The target is an isomerase from Candidatus Berkelbacteria. Its binding site combines an exposed face of β-strands with neighboring loops and helical residues, mixing hydrophobic side chains with charges of both signs.

Target sequence: MTVFESHKKEPWFSLIGSRQKSIEGRLRKGKYAKIKPGDYILVYSPGEKDCLKVKVLAVRYYDSFKDMLEREKLTRILPGVKNIETGIETYNKIYSREDEKNFGVAAIEIELLG

Starting antibody Fv: VH: QVQLQQSGPELVKPGVSVKISCKASGYTFTMYLMYWVKQRPGQGLEWIGWIQPDLGITKYNEKFKGKATLTADTSSSTASMQLSSLTSEDSAVYFCARGGLYGMDYWGQGTSVTVSS VL: DIVLTQSPASLAVSLGQRATISCRASESLDEDGVNYLNWYQQKPGQPPKLLIYRASKLESGIPARFSGSGSRTDFTLTINPVEADDVATYYCQQSLEQPWTFGSGTKLEIK

This is the structural model for those sequences.
Amino acid sequence: MTVFESHKKEPWFSLIGSRQKSIEGRLRKGKYAKIKPGDYILVYSPGEKDCLKVKVLAVRYYDSFKDMLEREKLTRILPGVKNIETGIETYNKIYSREDEKNFGVAAIEIELLG
Amino acid sequence: QVQLQQSGPELVKPGVSVKISCKASGYTFTMYLMYWVKQRPGQGLEWIGWIQPDLGITKYNEKFKGKATLTADTSSSTASMQLSSLTSEDSAVYFCARGGLYGMDYWGQGTSVTVSS
Amino acid sequence: DIVLTQSPASLAVSLGQRATISCRASESLDEDGVNYLNWYQQKPGQPPKLLIYRASKLESGIPARFSGSGSRTDFTLTINPVEADDVATYYCQQSLEQPWTFGSGTKLEIK
Repeated sequence: MTVFESHKKEPWFSLIGSRQKSIEGRLRKGKYAKIKPGDYILVYSPGEKDCLKVKVLAVRYYDSFKDMLEREKLTRILPGVKNIETGIETYNKIYSREDEKNFGVAAIEIELLG
Repeated sequence: QVQLQQSGPELVKPGVSVKISCKASGYTFTMYLMYWVKQRPGQGLEWIGWIQPDLGITKYNEKFKGKATLTADTSSSTASMQLSSLTSEDSAVYFCARGGLYGMDYWGQGTSVTVSS
Repeated sequence: DIVLTQSPASLAVSLGQRATISCRASESLDEDGVNYLNWYQQKPGQPPKLLIYRASKLESGIPARFSGSGSRTDFTLTINPVEADDVATYYCQQSLEQPWTFGSGTKLEIK
């Protein structure tokens, strides 16, 4: 097991901190292709003034964010987002569809420590 | 207000071990990685490894496996590095630094280690 | 590990002129449009001092004559104008993928 570092913008940082968000959605690229159950992630706020420590409980891979959102619990990945279509749009603003096709996606289930 | 206070200079003989301490204050010690960096005169910065103080998980540059051992004492907010079987190649200034995605924003003052016969 | 190659190894610049230091990464440092390349200044007898983070963001308390640019694998630190206080060695460092790595350094001198 090892420790990874990551950043997260609001509102997602605070939603992890309140235990409402317990699943991360990312491209299966770089460190997100290497993270395994039992690893830890240090999650930084913008400016790195605050840091949350989370334990990885599970990692699940999908071909697309659509597939991920249909099989994962939307309220745990994107709390406050009303439906899967809005969720897909949220991810497509961050990640290109070309990258999504090339790499696939990872759902990373986390538990806030401390 | 963040401070990393390192132990003082060491003058040691070849073959012994030395332990360098780095006392942290002004932030939550257990929530951040502590990096260790070596610098020989006229040479660049070399990454030695890091420790997550709460979990005790470490990662080492392959060059320093067997040479450096990183530990942390959460009760005293102190990270430590032991250097074993010292040779002249280990003579250097050693830094602790707090790491994050925005680089190493706080550094200790450095600890000079001199290995002489 | 991601290798960072700096050029030049040393640089002499007249006061008031522009200094340009290059850093090239063996892999892209871009993640989600953010480039995780940092720049440090180190004066003799001192620890390194963070100047620039995320390729182009100026650290608090650093003069605006320091700037960073570039993306993916090619990055530049610019000092303009160069002042006497800038005599130092400059290092790039990547914070995208652990373990973090440093460039070999560029020594800046006044001509």

All structures and effects on binding here are computed, and none has been tested experimentally. Binder residues carry H: for the heavy chain or L: for the light, numbered sequentially along each chain; target residues have no prefix. Each step mutates the parent, the best design so far.

H:L33F enlarges a CDR-H1 leucine lying against Glu5 and Leu42, while H:G99E adds an acid in CDR-H3, where the backbone hydrogen-bonds to Tyr44. Is predicted binding weaker or stronger with these mutations?

Weaker, so the parent stays. The variant cannot be placed reliably on the target. Either larger side chain may crowd the strand face, but their effects cannot be separated.

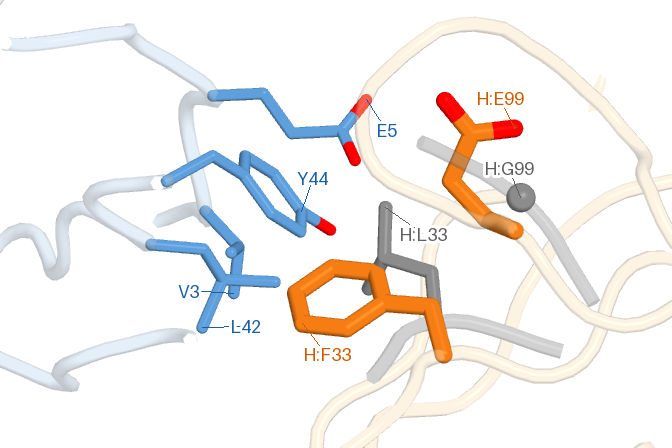
H:L33F and H:G99E are overlaid on the parent's pose near Val3, Glu5, Leu42 and Tyr44, with old side chains gray, new ones orange and target residues blue. Here and below, any dashes link polar atoms that lie close in one sampled model; only those that persist from model to model count as bonds in the text.

H:Y32F removes the hydroxyl from a ring touching Tyr44 and Cys51. L:D32E lengthens a CDR-L1 acid that forms a salt bridge with Arg26 and rests against Tyr95. Can you say whether this raises predicted binding?

It does, and both mutations are kept. H:Phe32 touches the same neighbors, suggesting the hydroxyl is dispensable. L:Glu32 retains its contacts and adds a hydrogen bond to Tyr95, so its extra reach may contribute.

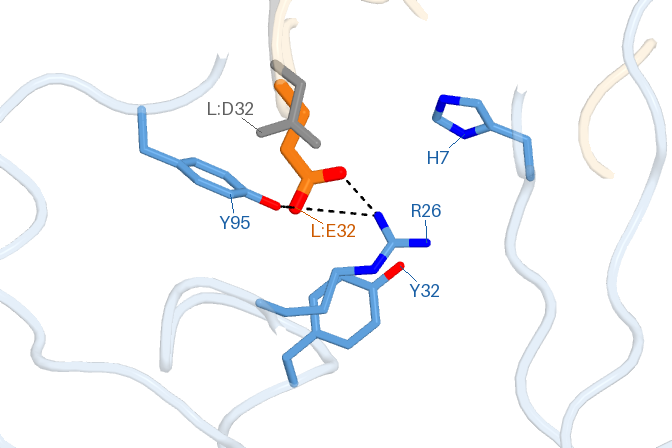
L:D32E is shown with His7, Arg26, Tyr32 and Tyr95.

H:I57V shortens a CDR-H2 side chain contacting Met1, Thr2, Val3 and Tyr40. H:L101S replaces a CDR-H3 leucine lying against Glu5, Ser6 and Tyr44. Is modeled binding better afterward, or not?

Not. It's far worse, and the parent stands. No dependable pose emerges, though trimming two hydrophobic side chains plausibly leaves too little surface buried.

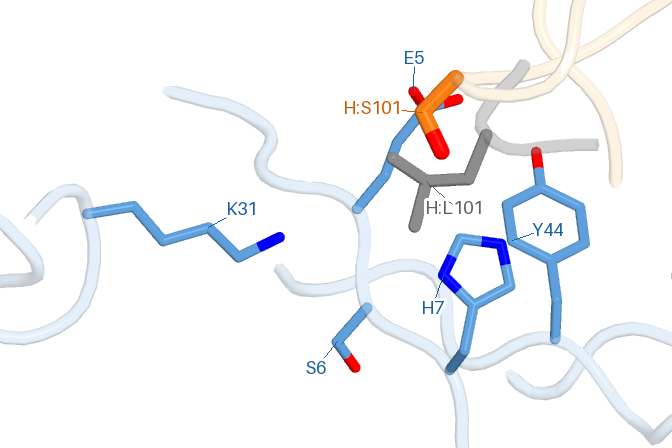
H:L101S is shown with Glu5, Ser6, His7, Lys31 and Tyr44.

H:L55P puts proline in place of a leucine touching Tyr40 and Lys53. H:G100Y adds a ring where glycine only grazes Glu5 and Tyr44. Would you expect this variant to bind better or worse than the parent?

Far worse, by prediction, so it is dropped. Its placement is uncertain. Proline might distort CDR-H2, and tyrosine might not fit where glycine sits.

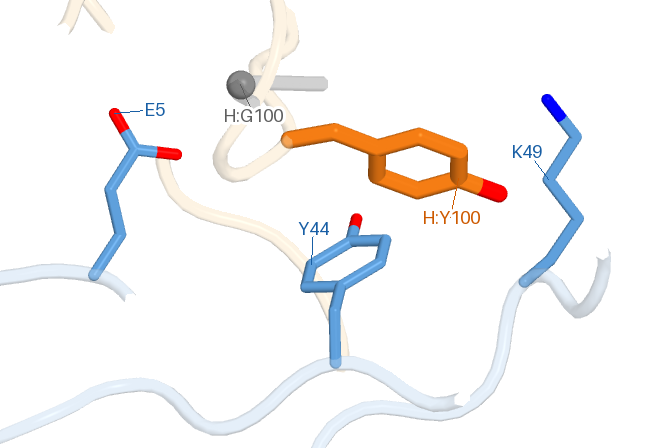
H:G100Y is shown with Glu5, Tyr44 and Lys49.

H:Q52E gives a negative charge to a CDR-H2 residue resting on Val3. L:E59R reverses a charge in CDR-L2 that has no lasting contact with the target. Is the modeled binding weaker or stronger?

Stronger, and both mutations carry forward. H:Glu52 keeps Val3 and joins H:Asp54 in pairing with Lys53. CDR-H1 gains contacts with Tyr44, Glu48 and Asp50, although H:Leu101 leaves Tyr44 and L:Tyr36 loses its hydrogen bond to His7. The new salt bridge is the likeliest explanation, but L:Arg59, still out of contact, could help indirectly.

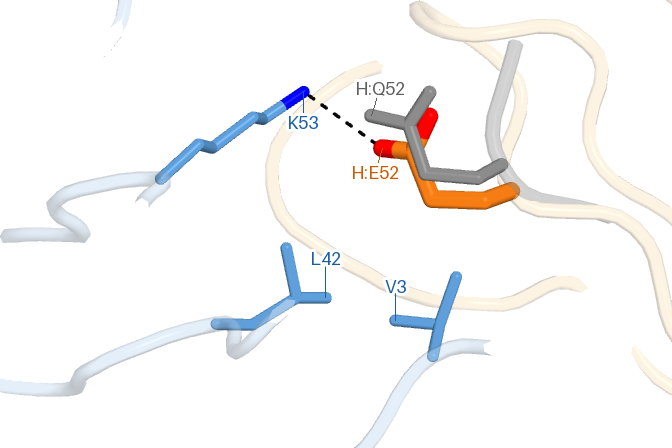
H:Q52E is shown with Val3, Leu42 and Lys53.

H:T30K adds a positive charge where the backbone hydrogen-bonds to Lys53, and H:D54V replaces an acid paired with that same lysine. Does this raise predicted binding?

It doesn't; it lowers it sharply, and neither mutation is kept. The backbone bond survives, but H:Val54 hardly reaches Lys53. Removing a salt bridge while bringing in a like charge probably makes this spot inhospitable to the target's lysine.

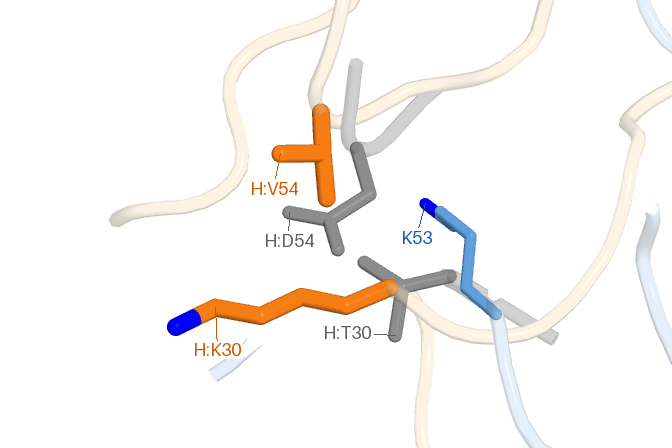
H:T30K and H:D54V are shown with Lys53.

H:E52G removes the side chain touching Val3 and pairing with Lys53. H:Y102F takes the hydroxyl off a CDR-H3 ring lying against His7 and Glu48. Is computed binding better after this step, or not?

No, it's much worse, and the parent remains. Without a trustworthy pose, the cause is open. Losing the glutamate is the larger chemical change and the natural suspect, especially as glycine can also loosen a loop.

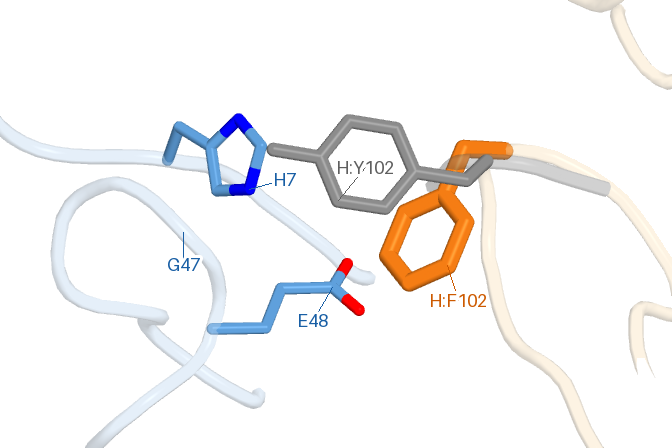
H:Y102F is overlaid on the parent's pose near His7, Gly47 and Glu48.

H:Y102D trades that same ring, beside His7 and Glu48, for a short acid. H:G103A adds a methyl group at the next position, which makes no consistent target contact. Should this variant bind better or worse than the parent?

Better, as modeled, and it becomes the new parent. The contacts don't explain why: H:Asp102 sits near the like-charged Glu5, H:Ala103 gains no steady partner, and H:Leu101 loses its packing with Glu5, Ser6 and His7. A change in the loop's preferred shape is one possibility.

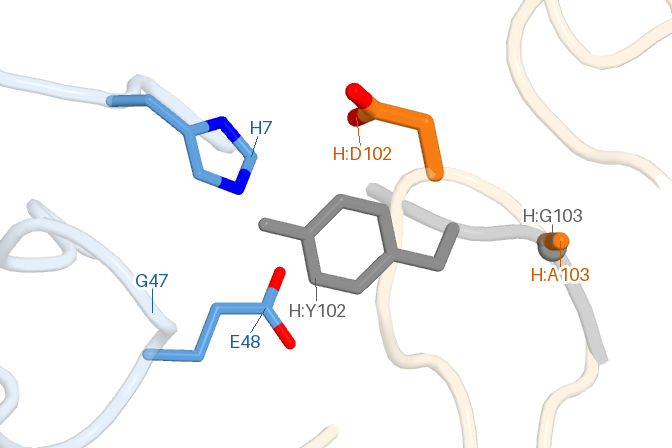
H:Y102D and H:G103A are shown with His7, Gly47 and Glu48.

H:F32R puts a positive side chain in place of the ring against Tyr44 and Glu48. L:E32W puts a large aromatic in place of the acid bonded to Arg26 and Tyr95. Is predicted binding weaker or stronger?

Weaker, so both are discarded. H:Arg32 and L:Arg54 form salt bridges with Glu48, and L:Trp32 reaches Leu27, Lys29, Asp99 and Phe103. Yet the mutated positions give up Tyr44, Arg26 and Tyr95, and the new contacts apparently fail to repay that loss.

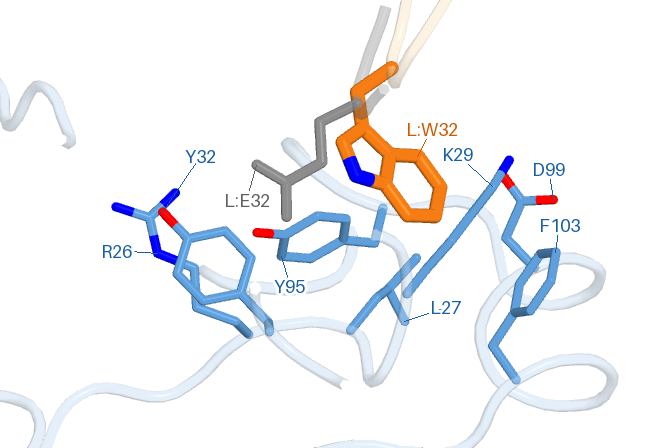
L:E32W is shown with Arg26, Leu27, Lys29, Tyr32, Tyr95, Asp99 and Phe103.

H:D54A removes an acid paired with Lys53, while L:E31W replaces a glutamate hydrogen-bonded to the backbone of Lys31. Can you say whether modeled binding rises?

It doesn't; it falls steeply, leaving the parent in place. L:Trp31 lies against Leu27, Lys29 and Tyr32, while H:Ala54 only brushes Lys53. Both variants lacking H:Asp54 fare very poorly, which points to its salt bridge, although each carries another mutation.

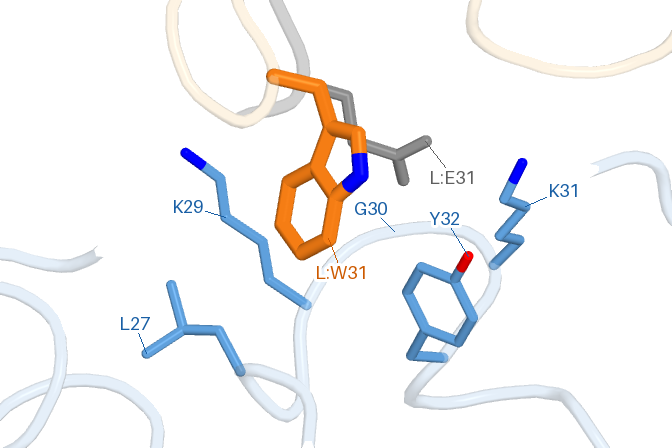
L:E31W is shown with Leu27, Lys29, Gly30, Lys31 and Tyr32.

H:T30D and H:L101N alter residues whose backbones hydrogen-bond to Lys53 and Glu48, respectively. Is predicted binding better with the acid and the amide, or not?

Not. It's worse, and the parent holds. Both backbone bonds persist, so the contacts offer little explanation. H:Asp30 forms no salt bridge with Lys53, a reminder that nearby opposite charges need not pair.

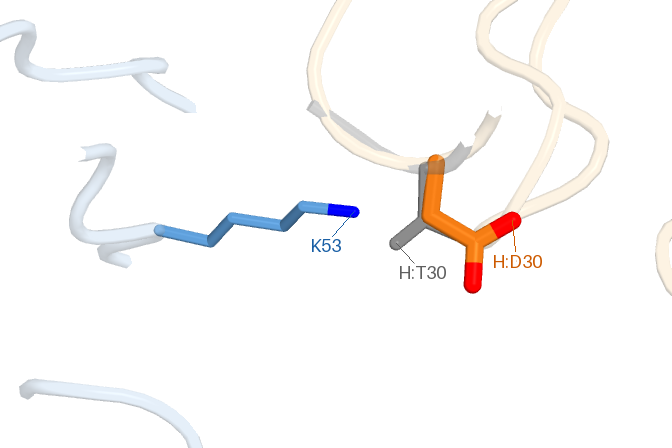
H:T30D is shown with Lys53.

H:M31Y replaces a methionine that touches Asp50 and Cys51 and bonds to Tyr44 through its backbone. H:L55W enlarges the leucine on Tyr40. Would these aromatics make the variant bind better or worse than the parent?

Worse, by prediction, and neither is retained. H:Tyr31 keeps the methionine's contacts, while H:Trp55 spreads over Val3, Tyr40, Leu42, Lys53 and Leu113. Broader contact is evidently not enough; the bulky ring might disturb the charge pairing around Lys53.

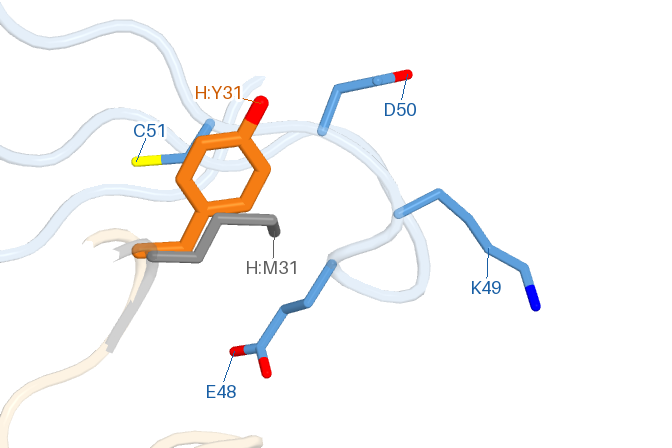
H:M31Y is shown with Glu48, Lys49, Asp50 and Cys51.

H:L101N returns at the backbone contact with Glu48, now alongside L:E32I, which replaces the acid bonded to Arg26 and Tyr95. Is computed binding weaker or stronger?

Neither; it is about the same, and the parent stays. H:Asn101 keeps the backbone bond. L:Ile32 loses the salt bridge and hydrogen bond but rests against Leu27 and Tyr95, so compact hydrophobic packing may compensate. The result also casts suspicion on H:T30D in the earlier pairing, unless isoleucine is masking a cost of asparagine.

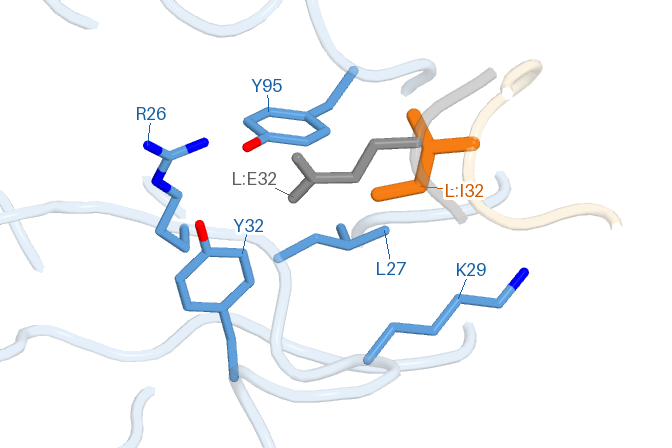
L:E32I is shown with Arg26, Leu27, Lys29, Tyr32 and Tyr95.

H:L55W again enlarges the leucine on Tyr40, this time with H:I57M, which replaces the branched side chain against Met1, Thr2, Val3 and Tyr40. Does this raise predicted binding?

It doesn't; it lowers it, and the variant is set aside. H:Trp55 contacts Lys53 and Leu113 instead of Tyr40, and H:Met57 keeps only Val3 and Tyr40. Tryptophan appears in both this loss and the earlier one, suggesting a poor fit, though the methionine's reduced packing may contribute.

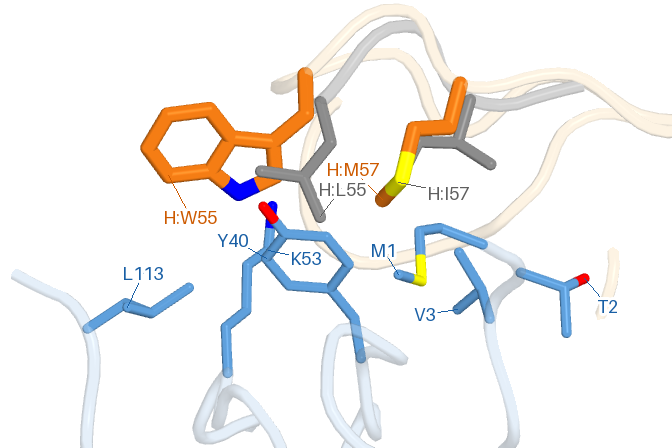
H:I57M and H:L55W are shown with Met1, Thr2, Val3, Tyr40, Lys53 and Leu113.

The best design carries H:Y32F, H:Q52E, H:Y102D, H:G103A, L:D32E and L:E59R. It is predicted to bind far better than the starting antibody, with a confidently modeled interface.

Final sequence: VH: QVQLQQSGPELVKPGVSVKISCKASGYTFTMFLMYWVKQRPGQGLEWIGWIEPDLGITKYNEKFKGKATLTADTSSSTASMQLSSLTSEDSAVYFCARGGLDAMDYWGQGTSVTVSS VL: DIVLTQSPASLAVSLGQRATISCRASESLDEEGVNYLNWYQQKPGQPPKLLIYRASKLRSGIPARFSGSGSRTDFTLTINPVEADDVATYYCQQSLEQPWTFGSGTKLEIK

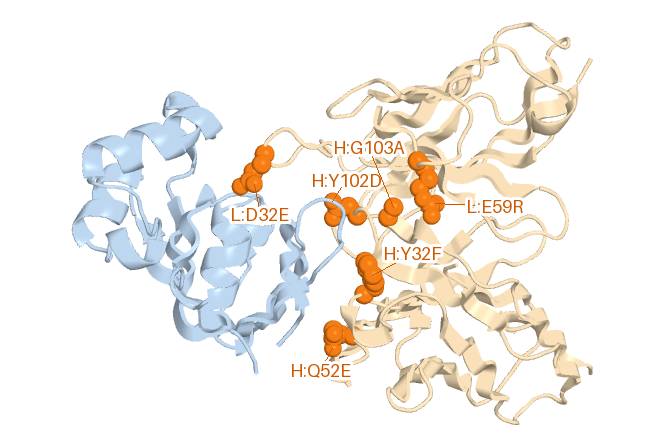
The final complex is shown with the target pale blue, the binder pale orange and the side chains that differ from the start as orange spheres.

What does this target want from a binder? The predictions most consistently favor acids around Lys53, supplied by H:Glu52 and H:Asp54. Beside them, they favor hydrophobic cover for the strand face: medium-sized H:Leu33, H:Leu55 and H:Ile57, with aromatic H:Trp50 on Val3 and H:Phe32 on Tyr44. Backbone hydrogen bonds from H:Thr30, H:Met31 and H:Leu101 complete this patch. On the light chain, L:Glu32 suits Arg26 and Tyr95, though isoleucine seems tolerable. H:Asp102 and H:Ala103 are favored together, for unclear reasons.

Because the mutations come in pairs, warnings about single positions remain tentative. The predictions argue against removing either acid near Lys53, shrinking H:Ile57 and H:Leu101 together, putting large side chains at H:Gly99 or H:Gly100, or placing proline at H:Leu55. They also discourage tryptophan at H:Leu55, L:Glu31 or L:Glu32, even where it touches more of the target.